# Swapping side chains on a minibinder for a cofactor biosynthesis protein

The surface this binder covers is an exposed strand edge, flanked by loops and helices, on a dinitrogenase iron-molybdenum cofactor biosynthesis protein from Prolixibacteraceae. All structures and binding outcomes here are predictions from modeled interfaces, not measurements.

Target: MKIIITSTGDNLNAKFDLRFGRAGWFCVYDKETKTTDFIKNNFKDLNGGAGTKSSEMVAELGAKQVVSGHFGPKAKDLLERLKIQMIALDEEELEVEEIINKLQNN

Starting binder: MEYWYFVTVKANGKEIQFLTKVKDNPLGMNKIIAKAKRLARSYGVTPDLDSDVYPDFEYEGPNGFYLSIRRIKV

A model of the two together, with the target as the first chain:
């Protein structure tokens, strides 16, 4: 199972990004292999539709869950239709690795 | 002392989860319940939870409101 965590940078010590559609990076955490990969969000600077494009991207990456702080209405609707579960987190000072540790120990 | 909790809310066929850090006492539980109730209302369901809440906790109401609260183990 793959979980996406929005990140401001391309490594585990980067801060969690509260923005979903305009996040800097997507951390792809594979819960079965316990591996991570960081994918740059090329849609973060779109003048519109970032939430829709980012939702399509995380689906193509095979995510079943997405951790982020702020999901726009179109992103929420599309993620729900794609059967991708949203995990909201309104805490901007966490590192990506800290969030992974919380998910591993559920 | 504060602990992290994994919270699941279901209402009107919709589901969202959230992670939050609150005190392990009635005030902290009330913060979780308030957020869960706001989410349920945003999905068009009036939450009917009127009892004491304690982790780990699970509630399923007749009007479609569901709440699960689980402490994240360190």
């Amino acid at each position: 199972m793959k979980i996406i965590i929005t990140s401001t940078g391309d490594n585990l010590n980067a801060k969690f990004d509260l923005r979903f559609g305009r996040a800097g990076w997507f951390c792809v955490y594979d819960k079965e292999t316990k591996t991570t990969d960081f994918i740059k969000n090329n849609f973060k600077d779109l003048n519109g539709g970032a939430g829709t494009k980012s939702s399509e991207m995380v689906a193509e990456l095979g995510a079943k869950q997405v951790v982020s702080g702020h999901f726009g209405p179109k992103a929420k609707d599309l993620l729900e239709r794609l059967k991708i579960q949203m995990i909201a987190l309104d805490e901007e000072e966490l590192e990506v690795e800290e969030i992974i540790n919380k998910l591993q120990n559920n | 002392m504060e602990y992290w909790y994994f919270v699941t809310v279901k209402a009107n066929g919709k589901e969202i989860q959230f992670l939050t850090k609150v005190k392990d006492n009635p005030l902290g539980m009330n913060k979780i319940i308030a957020k869960a109730k706001r989410l349920a209302r945003s999905y068009g369901v009036t939450p009917d939870l009127d009892s004491d809440v304690y982790p780990d906790f699970e509630y399923e109401g007749p009007n479609g409101f569901y709440l699960s609260i689980r402490r994240i183990k360190v």

The binder's second strand pairs with the target's edge through backbone hydrogen bonds, from Gln17 and Leu19 to the target's Met86 and Ala88. Residues numbered above 74 always belong to the target, and swaps are always in the binder. Each mutant is made from, and compared with, the parent: the best design so far.

## Phenylalanine in place of Tyr43, glutamine in place of Asp52, glutamate in place of Val74

Tyr43 grazes Glu80, Asp52 has no lasting target contact, and Val74 brushes Asn105. Do these swaps hurt predicted binding? No, they help, and this mutant becomes the parent.

Glu74 forms a salt bridge with Lys102, and the binder's Arg70 gains a hydrogen bond to Asn106. Phe43 and Gln52 make no steady contact. The charge pair is a plausible cause, though no swap is tested alone.

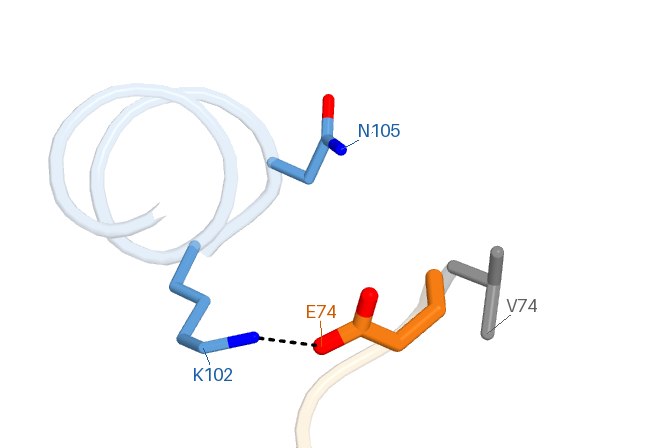
Glutamate in place of Val74 near the target's Lys102 and Asn105, with the old side chain gray, the new one orange and target residues blue. In every panel, a dashed line is a polar contact in that particular model; the text counts only contacts that most of the models share.

## Valine in place of Leu19

Besides pairing with Ala88, Leu19 nestles against Ile87 and Leu89. Would I regret ordering valine here? Probably: predicted binding gets far worse.

The mutant cannot be placed reliably on the target. Valine may be too short to reach those hydrophobic neighbors.

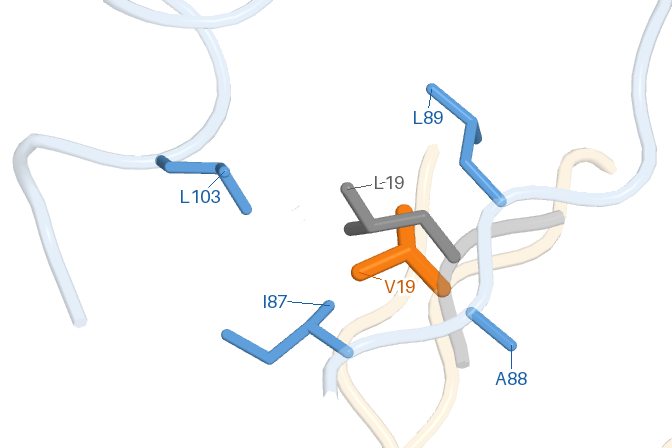
Valine in place of Leu19, with the target's Ile87, Ala88, Leu89 and Leu103.

## Tyrosine in place of Leu19

The parent keeps Leu19 against Ile87 and Leu89. Does tyrosine improve on it? No, predicted binding declines steeply.

Again no trustworthy pose emerges. With smaller and larger side chains both faring badly, this spot seems to need leucine's shape.

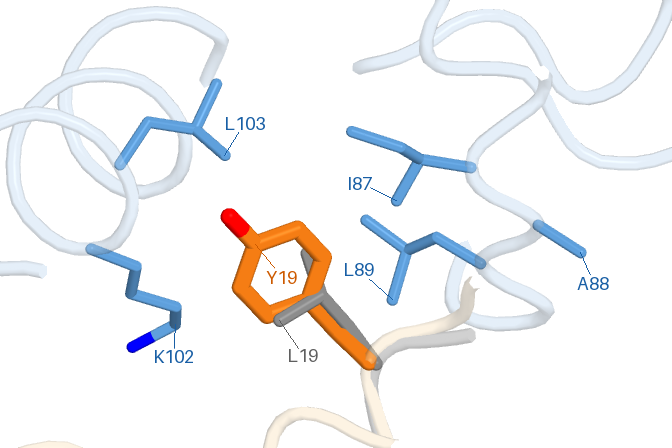
Tyrosine in place of Leu19, overlaid on the parent's pose by the target's Ile87, Ala88, Leu89, Lys102 and Leu103.

## Phenylalanine in place of Arg70, methionine in place of Ile72, tyrosine in place of Lys73

Arg70 hydrogen-bonds to Asn106, Ile72 rests on Lys102 and Asn106, and Lys73 skims Asn105 and Asn106. Does this trio hurt predicted binding? Yes, badly.

Met72 and Tyr73 keep similar contacts, while Phe70 loses Asn106. That lost polar contact may matter, but the blame cannot be assigned.

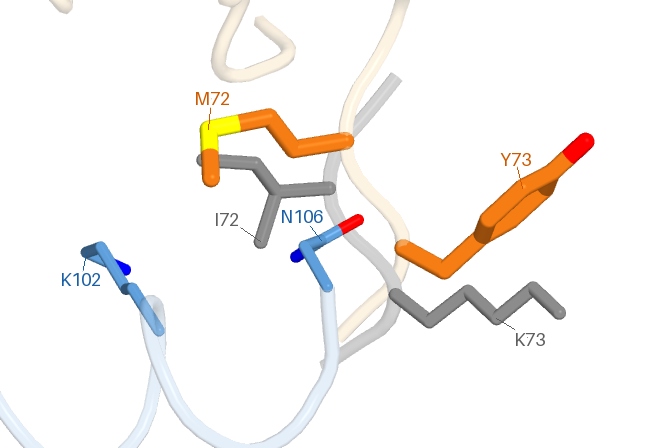
Methionine in place of Ile72 and tyrosine in place of Lys73, near the target's Lys102 and Asn106.

## Tyrosine in place of Ile72

Ile72 leans on Lys102 and Asn106. Is tyrosine an order I'd regret? Likely so: modeled binding is much worse.

Tyr72 keeps both neighbors and hydrogen-bonds to Asn105, but the salt bridges from Lys14 to Glu80 and Glu74 to Lys102 vanish. The bulky ring may nudge the binder out of position.

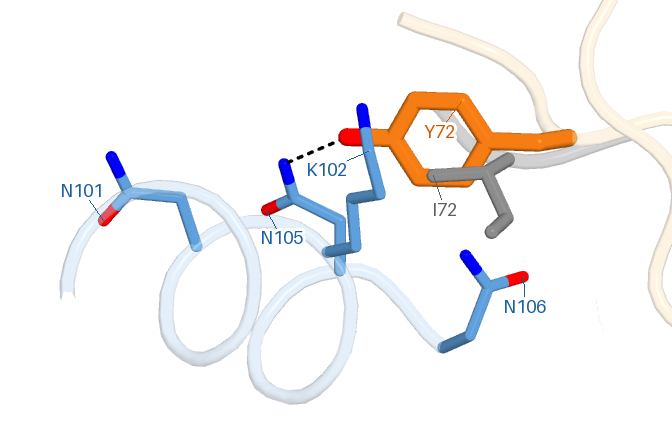
Tyrosine in place of Ile72, with the target's Asn101, Lys102, Asn105 and Asn106.

## Isoleucine in place of Phe6, tryptophan in place of Phe18, glutamate in place of Arg70

Phe6 touches Ile87, Phe18 covers Ala88, and Arg70 bonds to Asn106. Is this version expected to bind better than the parent? No, far worse.

Trp18 still covers Ala88, but Ile6 and Glu70 lose their partners, and Gln17 loses its backbone bond to Met86. Together the swaps may loosen the strand pairing.

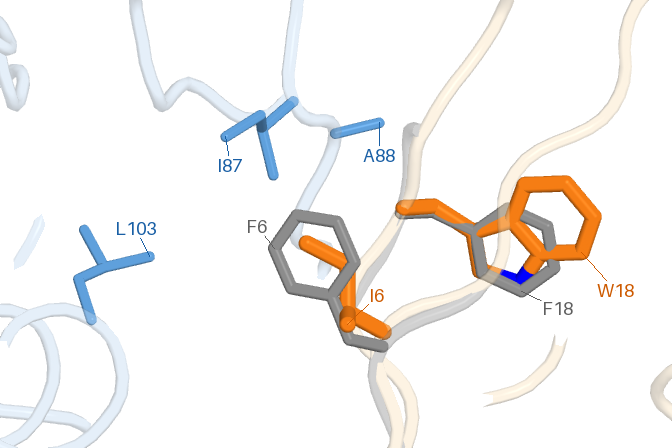
Tryptophan in place of Phe18 and isoleucine in place of Phe6, near the target's Ile87, Ala88 and Leu103.

## Leucine in place of Glu15

In this parent, Glu15 only brushes Gln85. Does leucine hurt predicted binding? Yes, it does.

Leu15 finds no steady partner, and Leu19 slips off Leu89. A polar side chain probably suits the neighboring glutamine better.

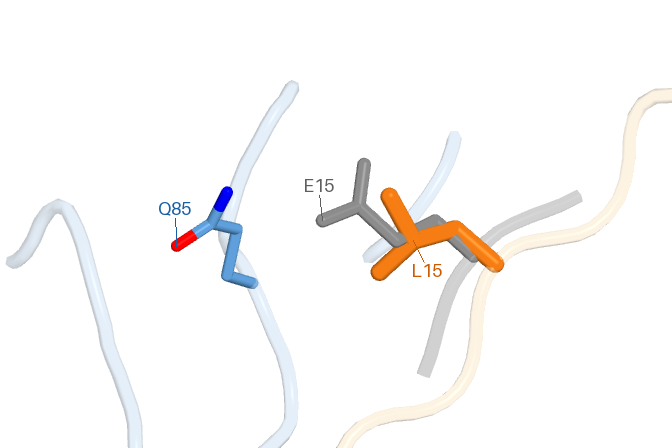
Leucine in place of Glu15, beside the target's Gln85.

## Histidine in place of Lys14

Lys14 forms a salt bridge with Glu80. Would I regret ordering histidine? No, predicted binding improves, making this the new parent.

His14 hydrogen-bonds to Glu80 and lies against it. A compact, less flexible side chain may hold that partner more neatly than lysine.

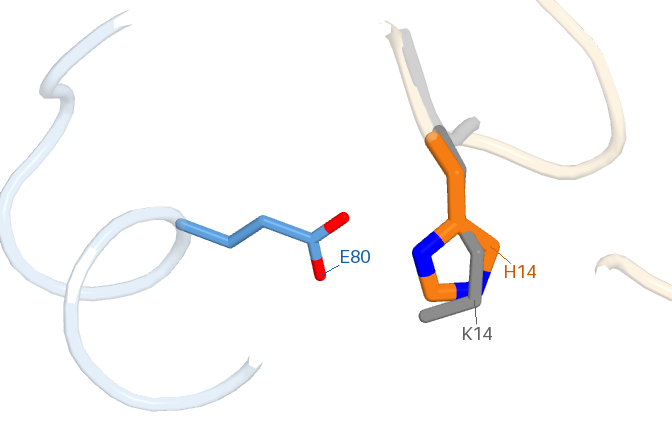
Histidine in place of Lys14, beside the target's Glu80.

## Tyrosine in place of Ile16

Ile16 sits against Met86. Compared with the parent, does tyrosine bind better? No, modeled binding declines.

Tyr16 reaches Ala88 as well as Met86, so lost contact is not the explanation. The ring may simply fit less well.

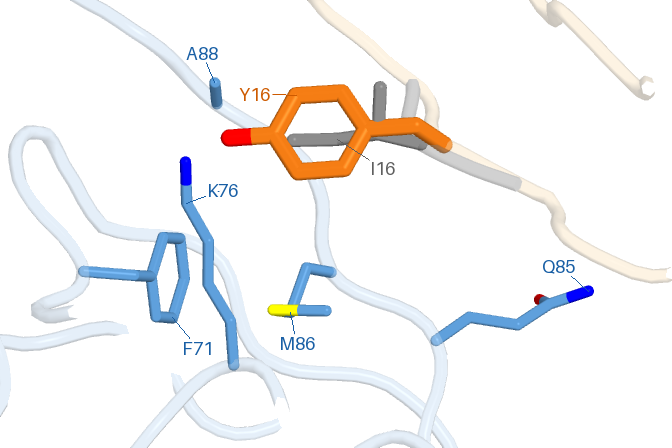
Tyrosine in place of Ile16, with the target's Phe71, Lys76, Gln85, Met86 and Ala88.

## Tyrosine in place of Phe6, glutamate in place of Leu19, lysine in place of Arg70

Phe6 and Leu19 share Ile87, Leu19 also meets Ala88 and Leu89, and Arg70 bonds to Asn106. Do these swaps hurt? Yes, predicted binding falls sharply.

The complex has no dependable pose. A charge at hydrophobic position 19 is a natural suspect, though the other swaps may contribute.

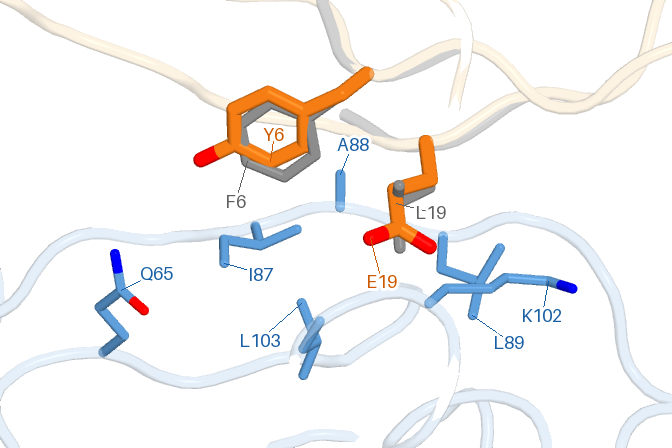
Glutamate in place of Leu19 and tyrosine in place of Phe6, overlaid on the parent's pose near the target's Ile87, Ala88 and Leu89.

## Valine in place of Ile16

Ile16 is still the parent's contact with Met86. Would I regret trimming it to valine? Probably, as predicted binding worsens.

Val16 hardly reaches Met86, and Ile72 loses Asn106. Given the tyrosine result, isoleucine looks well sized here.

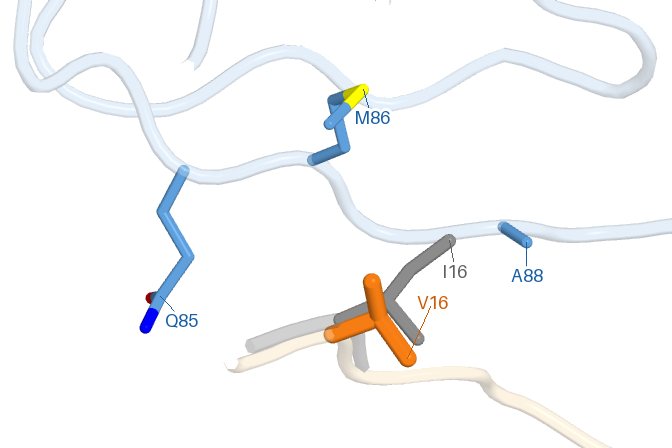
Valine in place of Ile16, with the target's Gln85, Met86 and Ala88.

## Leucine in place of Phe6

Phe6 presses against Ile87. Does the leucine version improve on the parent? Yes, predicted binding improves, and it takes over as parent.

Leu6 only grazes Ile87, and Arg70 loses its hydrogen bond to Asn106. The contacts don't explain the gain, but they suggest that bond is dispensable.

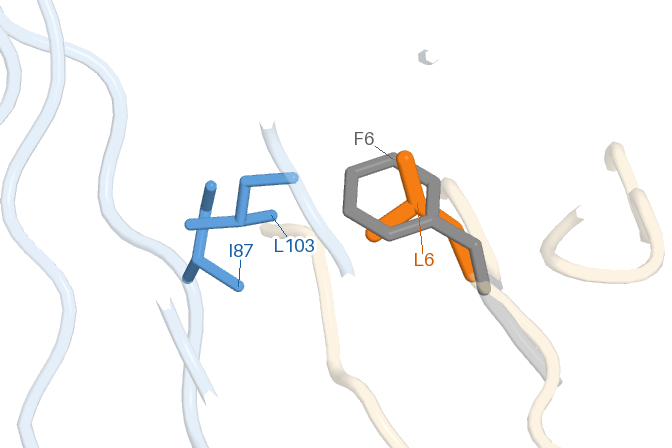
Leucine in place of Phe6, near the target's Ile87 and Leu103.

## Tyrosine in place of His14, methionine in place of Gln17, leucine in place of Ile72

His14 bonds to Glu80, Gln17 lies across Gln85 and Ile87, and Ile72 meets Lys102 and Asn106. Do these swaps hurt modeled binding? Yes.

Met17 preserves the contacts and backbone pairing, and Arg70 regains its bond to Asn106. However, Tyr14 merely skims Asp77 and Glu80, Leu72 leaves Lys102, and Glu74's salt bridge breaks. Losses at either flank could be responsible.

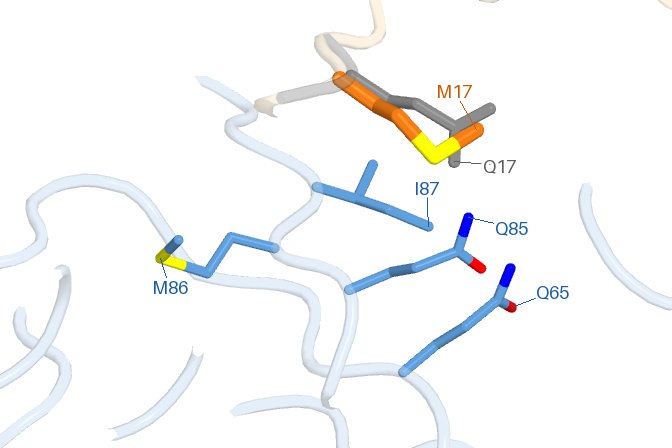
Methionine in place of Gln17, with the target's Gln65, Gln85, Met86 and Ile87.

## Glutamate in place of Asp24

Asp24 sits in a loop with no lasting target contact. Is glutamate an order I'd regret? Not really: predicted binding is about the same, and the parent stays.

Glu24 also stays clear, although His14 settles closer against Glu80. Keeping the charge away from the interface probably changes little.

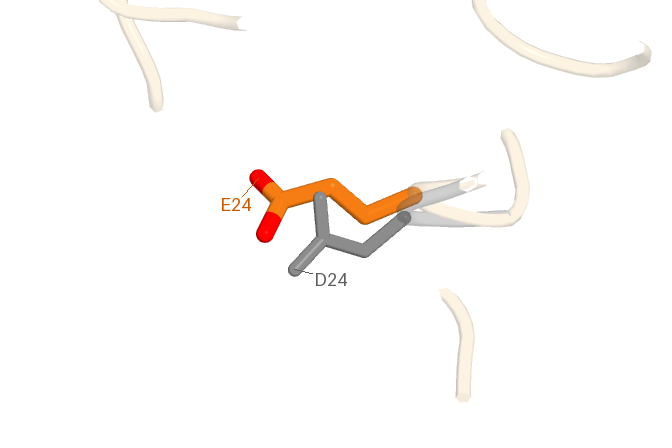
Glutamate in place of Asp24, with no target residue close enough to draw.

## Tyrosine in place of Trp4, arginine in place of Glu15, histidine in place of Lys73

Trp4 spans Leu89, Glu91, Leu94 and Lys102, Glu15 hydrogen-bonds to Gln85, and Lys73 brushes Asn105 and Asn106. Does this version beat the parent? No, predicted binding is far worse.

Tyr4, Arg15 and His73 hydrogen-bond to Glu91, Gln85 and Asn106, respectively. Yet Tyr4 misses both leucines, Ile16 and Gln17 lose their hold on Met86, and Leu19 trades Ile87 for Leu89. The polar gains apparently cannot offset lost packing and pairing.

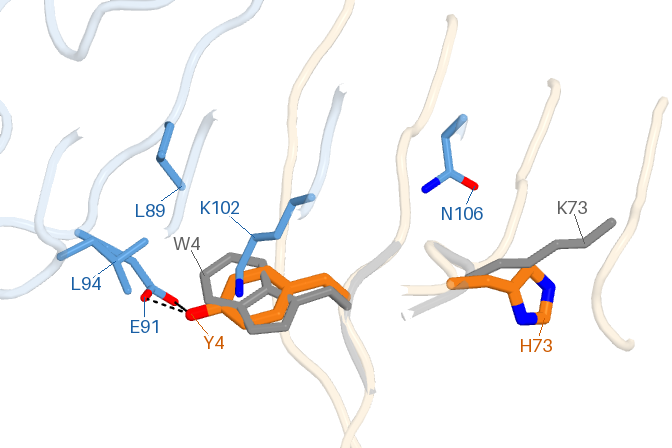
Tyrosine in place of Trp4 and histidine in place of Lys73, with the target's Leu89, Glu91, Leu94, Lys102 and Asn106.

## Lysine in place of Ser51

Ser51, in a loop, makes no steady contact with the target. Does lysine hurt predicted binding? No, it is essentially unchanged, so the parent stays.

Lys51 finds no partner either, which likely explains the tie.

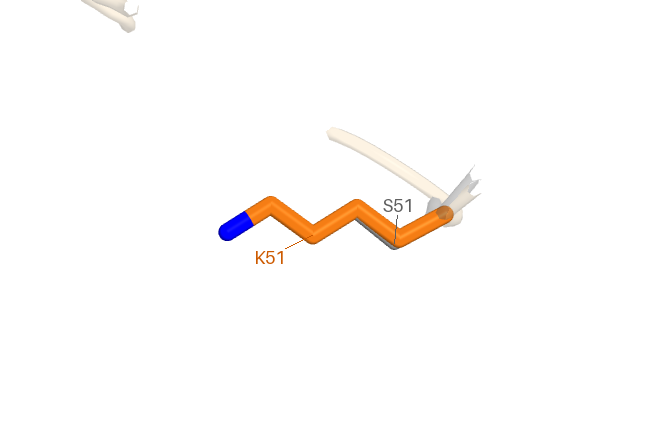
Lysine in place of Ser51, with no target residue within drawing range.

## What this target wants

The best design carries Leu6, His14, Phe43, Gln52 and Glu74. It is predicted to bind far better than the start, with a confidently modeled interface.

Final binder: MEYWYLVTVKANGHEIQFLTKVKDNPLGMNKIIAKAKRLARSFGVTPDLDSQVYPDFEYEGPNGFYLSIRRIKE

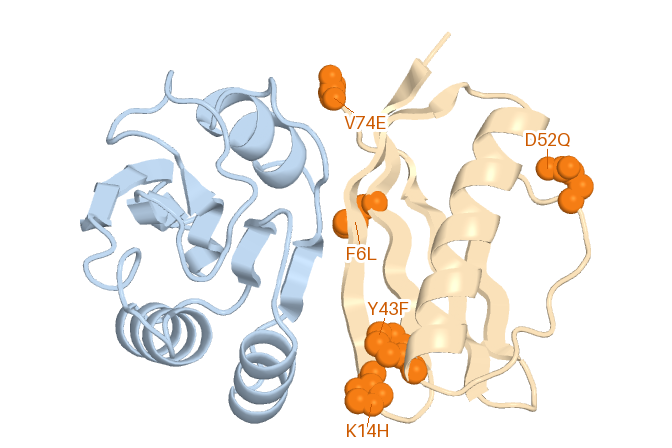
The final complex, with the target pale blue, the binder pale orange and changed side chains as orange spheres.

The predictions favor intact backbone pairing from the binder's Gln17 and Leu19 to the target's Met86 and Ala88. Around it they favor closely fitted hydrophobic side chains: leucine at 19 against Ile87, isoleucine at 16 against Met86, and leucine over phenylalanine at 6. Phe18 covers Ala88 and Trp4 spans Leu89 and Leu94, though neither is swapped alone.

At the flanks, the favored design places histidine at 14 by Glu80, polar Glu15 by Gln85, and both Ile72 and acidic Glu74 by Lys102. Loop positions 24 and 51 tolerate the swaps tried. The models argue against shrinking positions 16 or 19, putting tyrosine at 16, 19 or 72, and gaining peripheral hydrogen bonds at the expense of central packing.